# Residue replacements in an antibody Fv against an archaeal winged-helix protein

The target was the ArnR1-like winged helix-turn-helix domain-containing protein from Candidatus Verstraetearchaeota archaeon.

Target sequence (residues named without a prefix): MPSEMKLTFMQKCIIKYLGQRIPKREEADKNPIPKGEVMEFTMKEMAKAKDTGIKGSAAGTARWPVMFESALKDLVKAGLVKEMKGFLSSKLTLTESGFQTYDQLIKEEQKQ

Starting Fv (heavy chain H: and light chain L:, each numbered sequentially): VH: EVQLQQSGAELVKAGASVKLSCPASGLTPDVPYSHWVKQRPEQGLEWIGRISMDTGVTKFDPKFQGKATITADTSSNTAYLQLSSLTSEDTAVYYCARSYALFLKYWGQGTTLTVSS VL: DIQMTQSSSSFSVSLGDRVTITCKATEDIYILLAWYQQKPGSAPRLLISGASFLQTGVPSRFSGSGSGKDYTLSITSLQTEDVATYYCQQSLNTPWTFGGGTKLEIK

Here is the predicted structure of the unmutated complex.
């Protein structure tokens, strides 16, 4: 059961974005989200969370695409995200467990 | 490697429309957005808008709403820019570009559009 | 919309100089800023992403810095090949906007 995976900030961003973008869970596989769109959202959230010195933020920004791919790979392995091959690019969606994780993240944000 | 081979120079009369093309070659699934950038003679760069090559969803600078239409043909990996009701203000070089991770990494050579009266 | 201002439209510089080009945003852009170099007759070339990350093949005499609204591009030991126009650009929000450009001229 994937719900015990400890998620990084970047992984939380991926799941939150996918949960927001997929309006009907029963149709999650019919309208997957372009991977590049998820990557851009995630990088923006990483940048905002690192409102610190230039040196630290710059190093993070340079590695964020590579970190995104690694974070995504772990989410797919954990059964939370499904990566689907598209014609020009990969697309992403949430599994049933992924949506359960999304609901937990939103609940946790509402307590803050 | 990604290569953007823009269509050739255009000379078009004022009031007409033109459609510029930007076929891409090379395989990179991480480059899903095509952008268009305008540069008038001796002027700076203006972002016109972009299109998702996968979904067809566009975003535009409000200054180009009604002037510019961006479309894509996913099967040929080609983006298009259509400009309507041309005036002398539309005389410019038009660049297509593909973004990678929020930055315009791959650029075409530019298409010169000249609008005559 | 986020406006990007490069206060100097041109600099007259000498070979070997240290040159600093500035770029100011109307709001915090969280280092989501790029620098492009454009030579006459050519497309722009991405030099720096994320305010300070040099692209592969860009000489180490180029560097970028900044945070919040204020960003700089620096060239140490200026070379003749650095004669170009330099643009900053934010990618936090659409429309993605460029600065007005800063042209370097050697004299």
């Amino acid at each position: 059961m994937p719900s015990e995976m400890k998620l990084t900030f970047m992984q939380k961003c991926i799941i939150k974005y996918l949960g927001q973008r997929i309006p009907k869970r029963e149709e999650a596989d019919k309208n997957p989200i372009p991977k590049g769109e998820v990557m851009e959202f995630t990088m923006k959230e990483m940048a905002k969370a690192k409102d610190t010195g230039i040196k630290g933020s710059a190093a993070g920004t340079a590695r964020w695409p590579v970190m995104f791919e690694s974070a995504l790979k772990d989410l797919v392995k954990a059964g939370l995200v499904k990566e689907m091959k598209g014609f020009l690019s990969s697309k992403l969606t949430l599994t049933e467990s992924g949506f359960q994780t999304y609901d937990q993240l939103i609940k946790e944000e509402q307590k803050q | 490697e990604v290569q953007l081979q823009q269509s050739g120079a255009e000379l078009v009369k004022a009031g007409a429309s033109v459609k510029l093309s930007c076929p891409a070659s090379g395989l990179t699934p991480d480059v899903p957005y095509s952008h268009w950038v305008k540069q008038r003679p001796e002027q700076g760069l203006e972002w016109i808008g972009r299109i998702s090559m996968d979904t067809g969803v566009t975003k535009f600078d409000p200054k180009f709403q009604g002037k510019a239409t961006i479309t894509a043909d996913t099967s040929s990996n080609t983006a298009y820019l259509q400009l309507s009701s041309l005036t002398s203000e539309d005389t410019a070089v038009y660049y297509c570009a593909r973004s990678y991770a929020l930055f315009l990494k791959y650029w075409g050579q530019g298409t010169t559009l000249t609008v005559s009266s | 919309d986020i406006q990007m201002t490069q206060s100097s439209s041109s600099f007259s510089v000498s070979l070997g100089d240290r040159v600093t080009i500035t770029c100011k945003a109307t709001e915090d852009i969280y280092i989501l800023l790029a620098w492009y170099q454009q030579k006459p007759g050519s497309a722009p070339r991405l030099l720096i992403s994320g305010a300070s990350f040099l692209q592969t093949g860009v000489p180490s005499r180029f560097s970028g810095s900044g945070s919040g609204k204020d960003y700089t591009l620096s060239i140490t030991s200026l070379q003749t090949e650095d004669v170009a126009t330099y643009y900053c650009q934010q990618s936090l929000n659409t429309p993605w906007t460029f600065g007005g450009g800063t042209k370097l001229e050697i004299k």

All structures and binding outcomes were computed predictions rather than measurements.

## 1. L:Tyr30Glu

The first candidate placed glutamate at L:Tyr30, a CDR-L1 residue that lay against Ala47 and Lys48 of the target. In silico, the replacement lowered predicted affinity sharply. No reliable pose emerged, which suggested that a charge complementary to Lys48 could not substitute for the ring's packing.

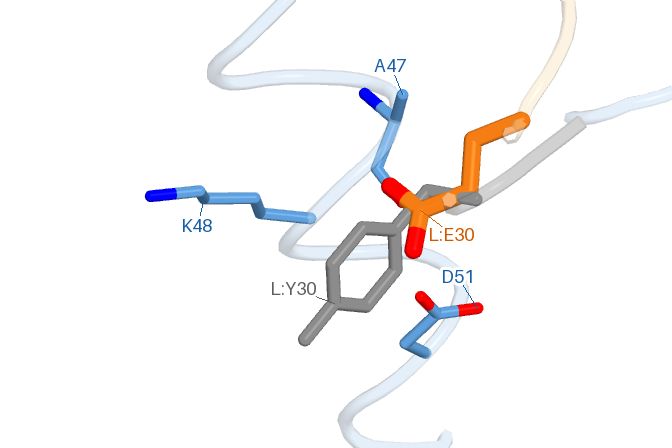
L:Tyr30Glu near Ala47, Lys48 and Asp51, with the old side chain gray, the new one orange and target residues blue. The close-ups each come from a single predicted structure, whose polar contacts are dashed; the text follows the consensus of the predictions, so the two can differ.

## 2. H:Asp30Gly

Glycine replaced H:Asp30 in CDR-H1, which had no persistent target contact. The modelled interface was far worse than that of the running best. Glycine also lacked a stable contact, and the Fv docked differently. Added loop flexibility may have been responsible, but the contacts offered no explanation.

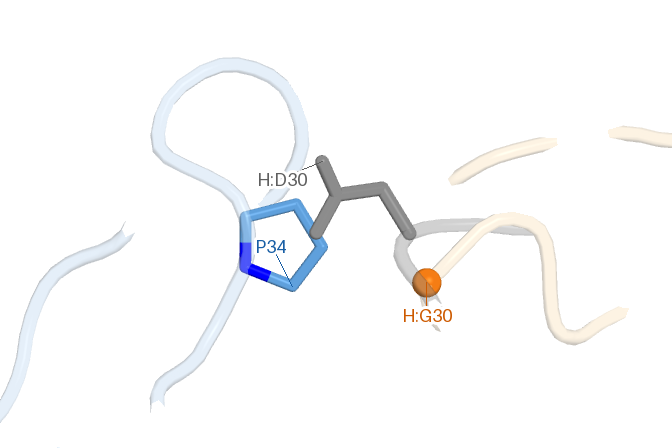
H:Asp30Gly near target Pro34, with the old binder superposed on the new pose.

## 3. L:Leu32Asn

L:Leu32, which rested on Lys44 and Ala47 from CDR-L1, became asparagine. This candidate was predicted to bind much more loosely. It could not be placed with confidence, plausibly because a polar amide was a poor match for alanine and the aliphatic stem of lysine.

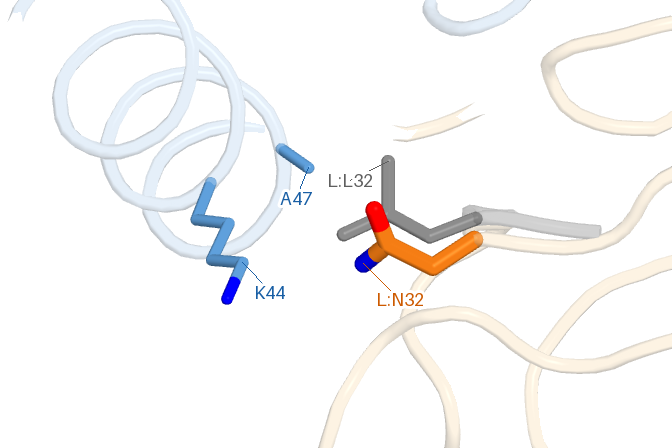
L:Leu32Asn near target Lys44 and Ala47, with the variant superposed on the earlier pose.

## 4. H:Tyr100Ile

In CDR-H3, isoleucine replaced H:Tyr100, which packed against Pro65. In simulations of the complex, the variant was predicted to bind about as favorably as the running best, which was retained. Isoleucine only grazed Pro65, so the ring's packing apparently contributed little in this design.

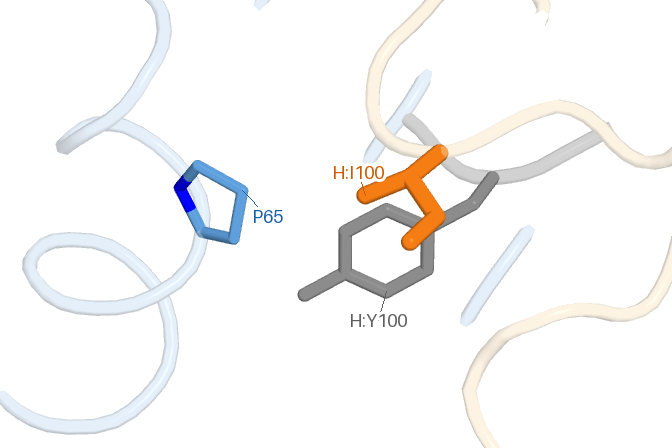
H:Tyr100Ile beside target Pro65.

## 5. L:Tyr30Ile

L:Tyr30, the partner of Ala47 and Lys48, was next changed to isoleucine. All told, the variant was expected to bind far more weakly. As with glutamate, no dependable pose was found, implying that hydrophobicity alone could not stand in for a flat ring.

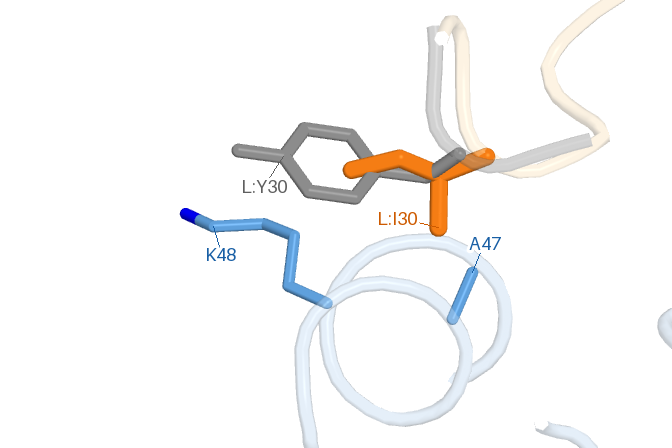
L:Tyr30Ile beside target Ala47 and Lys48.

## 6. H:Asp30Lys

This candidate reversed the charge of H:Asp30, which had no lasting contact with the target. It was the stronger predicted binder and became the running best. The lysine only brushed Pro65 and Val66, while L:Ile31 gained packing against Ala47 and Asp51. The benefit may therefore have come from electrostatics or subtle reseating more than from direct contact.

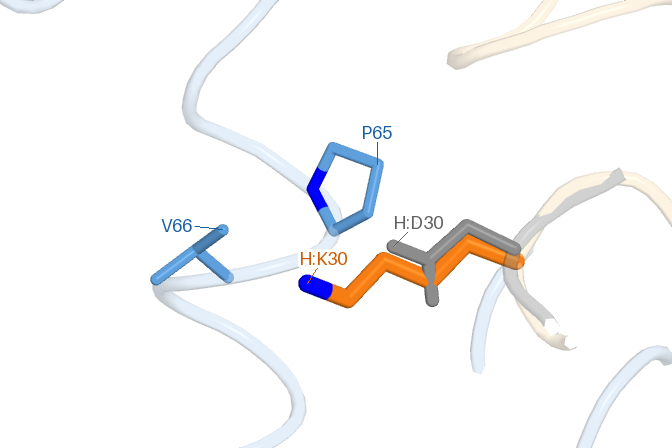
H:Asp30Lys near target Pro65 and Val66, with the old binder superposed on the new pose.

## 7. L:Tyr30His

Histidine replaced L:Tyr30, which now lay against Lys48 and Asp51. In silico, the expected affinity was essentially unaltered, and tyrosine was kept. Histidine preserved the packing on Lys48, consistent with a need for an aromatic ring, although glutamate and isoleucine had been tried in an earlier background.

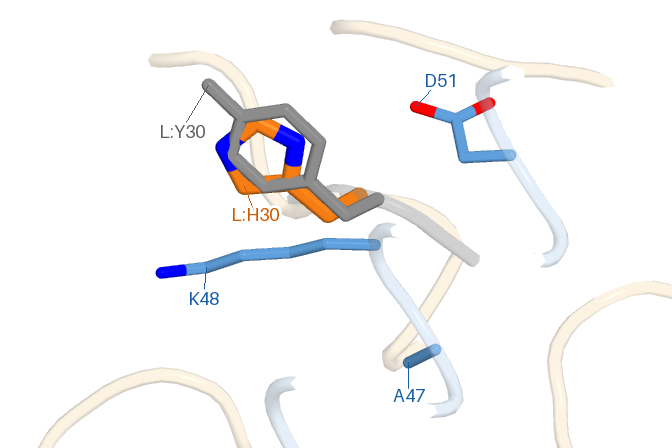
L:Tyr30His beside target Ala47, Lys48 and Asp51.

## 8. H:Tyr100Leu

Leucine replaced H:Tyr100, which by now packed against Ala62 and Pro65 and hydrogen-bonded to the Ala62 backbone. The computed interface was much poorer than that of the running best. Leucine met Met39 instead, in a shifted pose that formed some new contacts but separated H:Ala101 from Pro65 and H:Phe103 from Thr61. The tyrosine had probably helped hold CDR-H3 in register.

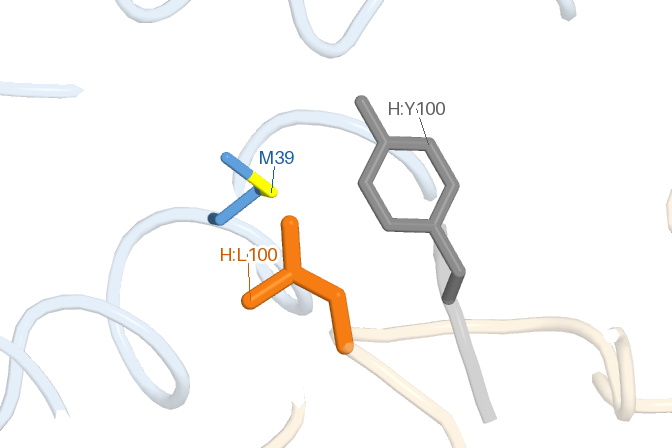
H:Tyr100Leu near target Met39, with the old binder superposed on the new pose.

## 9. L:Leu92Trp

In CDR-L3, L:Leu92, whose backbone hydrogen-bonded to Lys44, became tryptophan. The candidate was predicted to bind more tightly and was carried forward. Tryptophan kept that bond and added packing against Lys44 and Lys48, probably because its broad ring suited their long aliphatic stems. L:Asn93 also gained a hydrogen bond to Lys44 and L:Tyr30 reached Thr52, while H:Leu102 left Lys44 and H:Thr74 left Leu88.

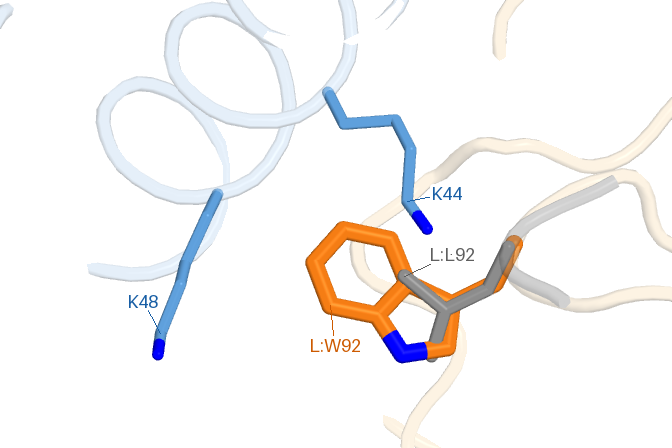
L:Leu92Trp beside target Lys44 and Lys48.

## 10. L:Phe53Ile

Isoleucine replaced L:Phe53 of CDR-L2, which covered Lys50, Ala59, Gly60 and Thr61. In simulations, this variant was predicted to bind less favorably than the running best. Isoleucine scarcely reached Gly60 and Thr61, and L:Leu32 lost its contact with Trp64. The smaller, branched side chain seemed unable to span this patch.

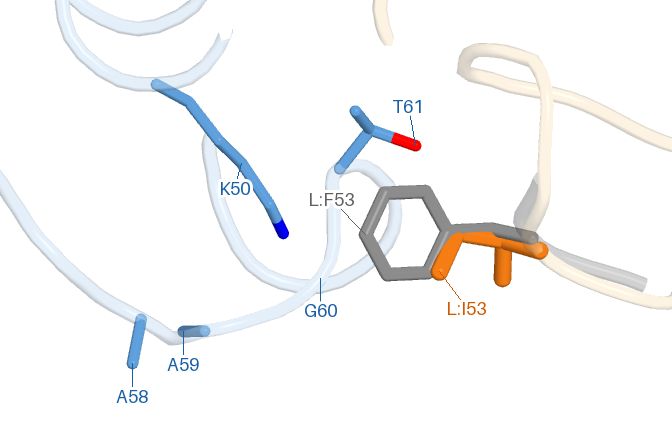
L:Phe53Ile near target Lys50 and Ala58 to Thr61.

## 11. H:Ala101Phe

H:Ala101, which sat against Pro65 in the target, was enlarged to phenylalanine. Overall, predicted binding was far weaker. The ring touched Met39, Met43, Trp64 and Pro65, but the pose moved, detaching H:Tyr100 from Ala62 and H:Phe103 from Thr61. The added bulk apparently won local contacts at the expense of more useful neighboring ones.

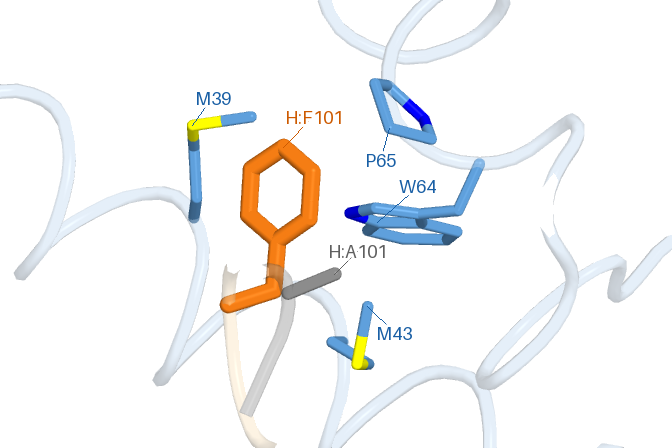
H:Ala101Phe among target Met39, Met43, Trp64 and Pro65, with the old binder superposed on the new pose.

## 12. L:Trp92Asp

This candidate carried aspartate in place of L:Trp92, which lay along Lys44 and Lys48. It was by far the weaker predicted binder. The backbone hydrogen bond to Lys44 survived, but the packing vanished, and a shift in pose cost CDR-H3 contacts with Ala62 and Pro65. These lysines seemed to reward a broad surface more than an opposite charge.

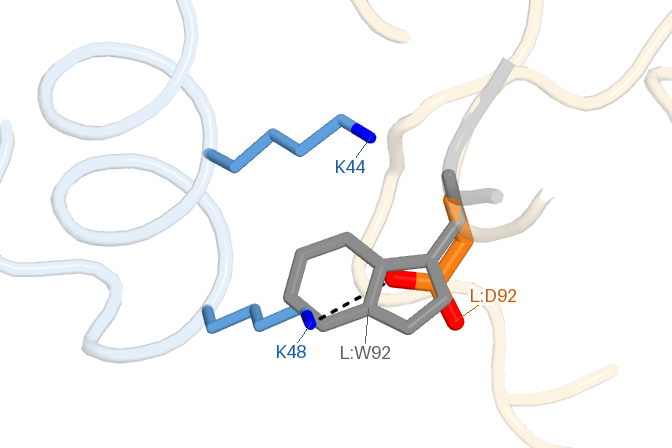
L:Trp92Asp beside target Lys44 and Lys48.

## 13. L:Phe53Asp

Aspartate replaced L:Phe53, the ring over Lys50 and Ala59 to Thr61. The computed affinity stayed about the same, and phenylalanine was retained. Aspartate touched Gly60 and hydrogen-bonded to both the backbone and side chain of Thr61. These bonds, unavailable to isoleucine, probably offset the lost packing, even though L:Leu32 again parted from Trp64.

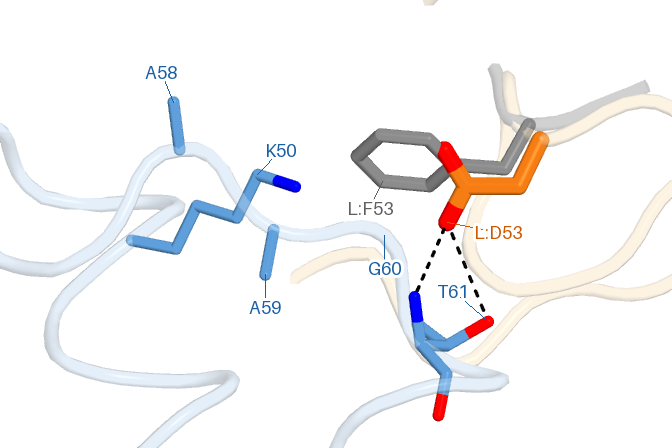
L:Phe53Asp near target Lys50 and Ala58 to Thr61.

## 14. H:Lys30Asp

H:Lys30, in marginal contact with Pro65 and Val66, was returned to aspartate. The modelled interface was worse than that of the running best. Despite contacts gained elsewhere with Leu88 and Ser89, the aspartate lay close to Glu69, suggesting repulsion that lysine avoided. Removing the acid was evidently not sufficient, however, since glycine had fared much worse than aspartate.

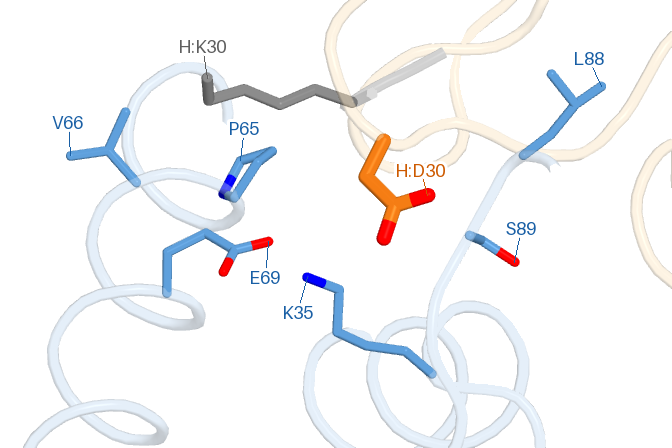
H:Lys30Asp with target residues including Pro65, Val66 and Glu69.

## 15. H:Tyr100Ile

Isoleucine was tried again at H:Tyr100, which now engaged Ala62 as well as Pro65. On this binder, the replacement was predicted to loosen binding. Isoleucine again only skimmed Pro65, and its side chain could not hydrogen-bond to Ala62. A replacement that was neutral in candidate 4 had probably become costly because tyrosine was now doing more.

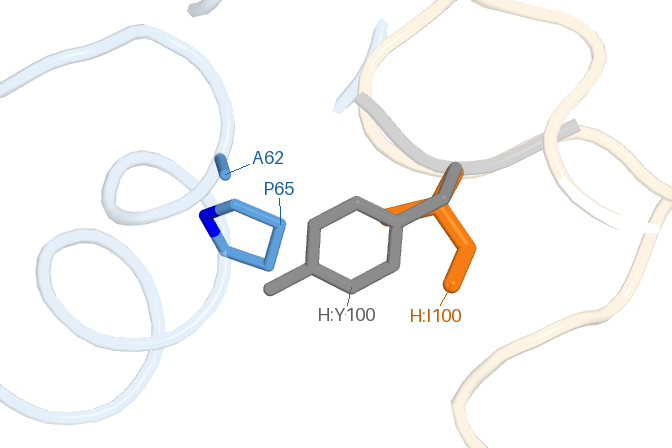
H:Tyr100Ile beside target Ala62 and Pro65.

## 16. L:Ile31Gln

Glutamine replaced L:Ile31 of CDR-L1, which nestled against Ala47, Lys50 and Asp51. In simulations, the variant was predicted to bind much less favorably than the running best. Glutamine made only glancing contact with Lys50 and Asp51, while L:Tyr30 lost Thr52, L:Leu32 lost Trp64, and H:Ala101 exchanged Pro65 for Met43. Compact hydrophobic packing here appeared to support the surrounding loop.

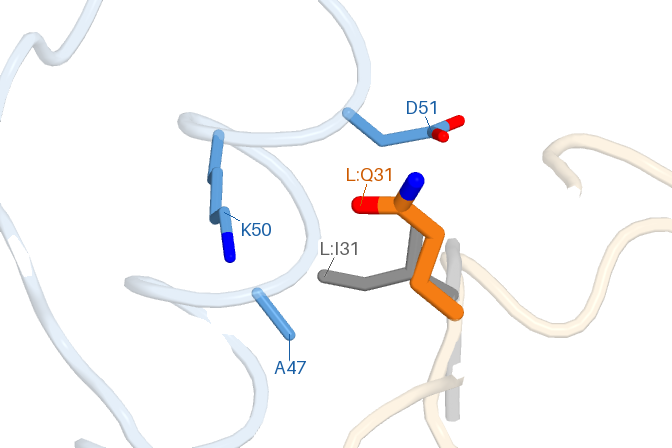
L:Ile31Gln beside target Ala47, Lys50 and Asp51.

## The final design and the target's preferences

The best design was candidate 9, which combined H:Asp30Lys with L:Leu92Trp and was predicted to bind far better than the starting Fv.

Final sequence: VH: EVQLQQSGAELVKAGASVKLSCPASGLTPKVPYSHWVKQRPEQGLEWIGRISMDTGVTKFDPKFQGKATITADTSSNTAYLQLSSLTSEDTAVYYCARSYALFLKYWGQGTTLTVSS VL: DIQMTQSSSSFSVSLGDRVTITCKATEDIYILLAWYQQKPGSAPRLLISGASFLQTGVPSRFSGSGSGKDYTLSITSLQTEDVATYYCQQSWNTPWTFGGGTKLEIK

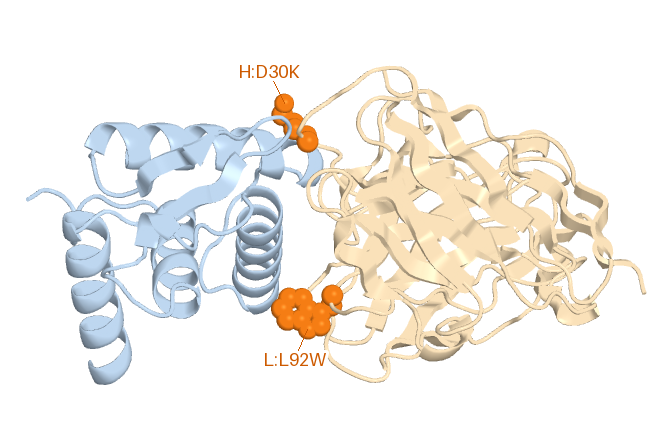
The final complex, with the target pale blue, the binder pale orange and side chains that differ from the start as orange spheres.

The predictions favored light-chain packing along the target's helical surface from Lys44 to Thr52: an aromatic ring at L:30, aliphatic side chains at L:31 and L:32, and tryptophan at L:92. Near Gly60 and Thr61, L:53 accepted either a covering phenylalanine or a hydrogen-bonding aspartate.

On the heavy chain, they favored tyrosine at H:100 to engage Ala62 and Pro65, a small residue at H:101, and lysine at H:30, where aspartate lay near Glu69. The salt bridge from H:Arg50 to Glu40 and the packing of H:Leu102 and H:Phe103 also belonged to the final interface, but these positions were never varied.

The predictions argued against trading rings for acids beside Lys44 and Lys48, placing polar amides at L:31 or L:32, and using branched aliphatic residues at L:30, L:53 or H:100. Glycine or aspartate at H:30 was likewise disfavored, as was bulk at H:101, even when it added contacts of its own.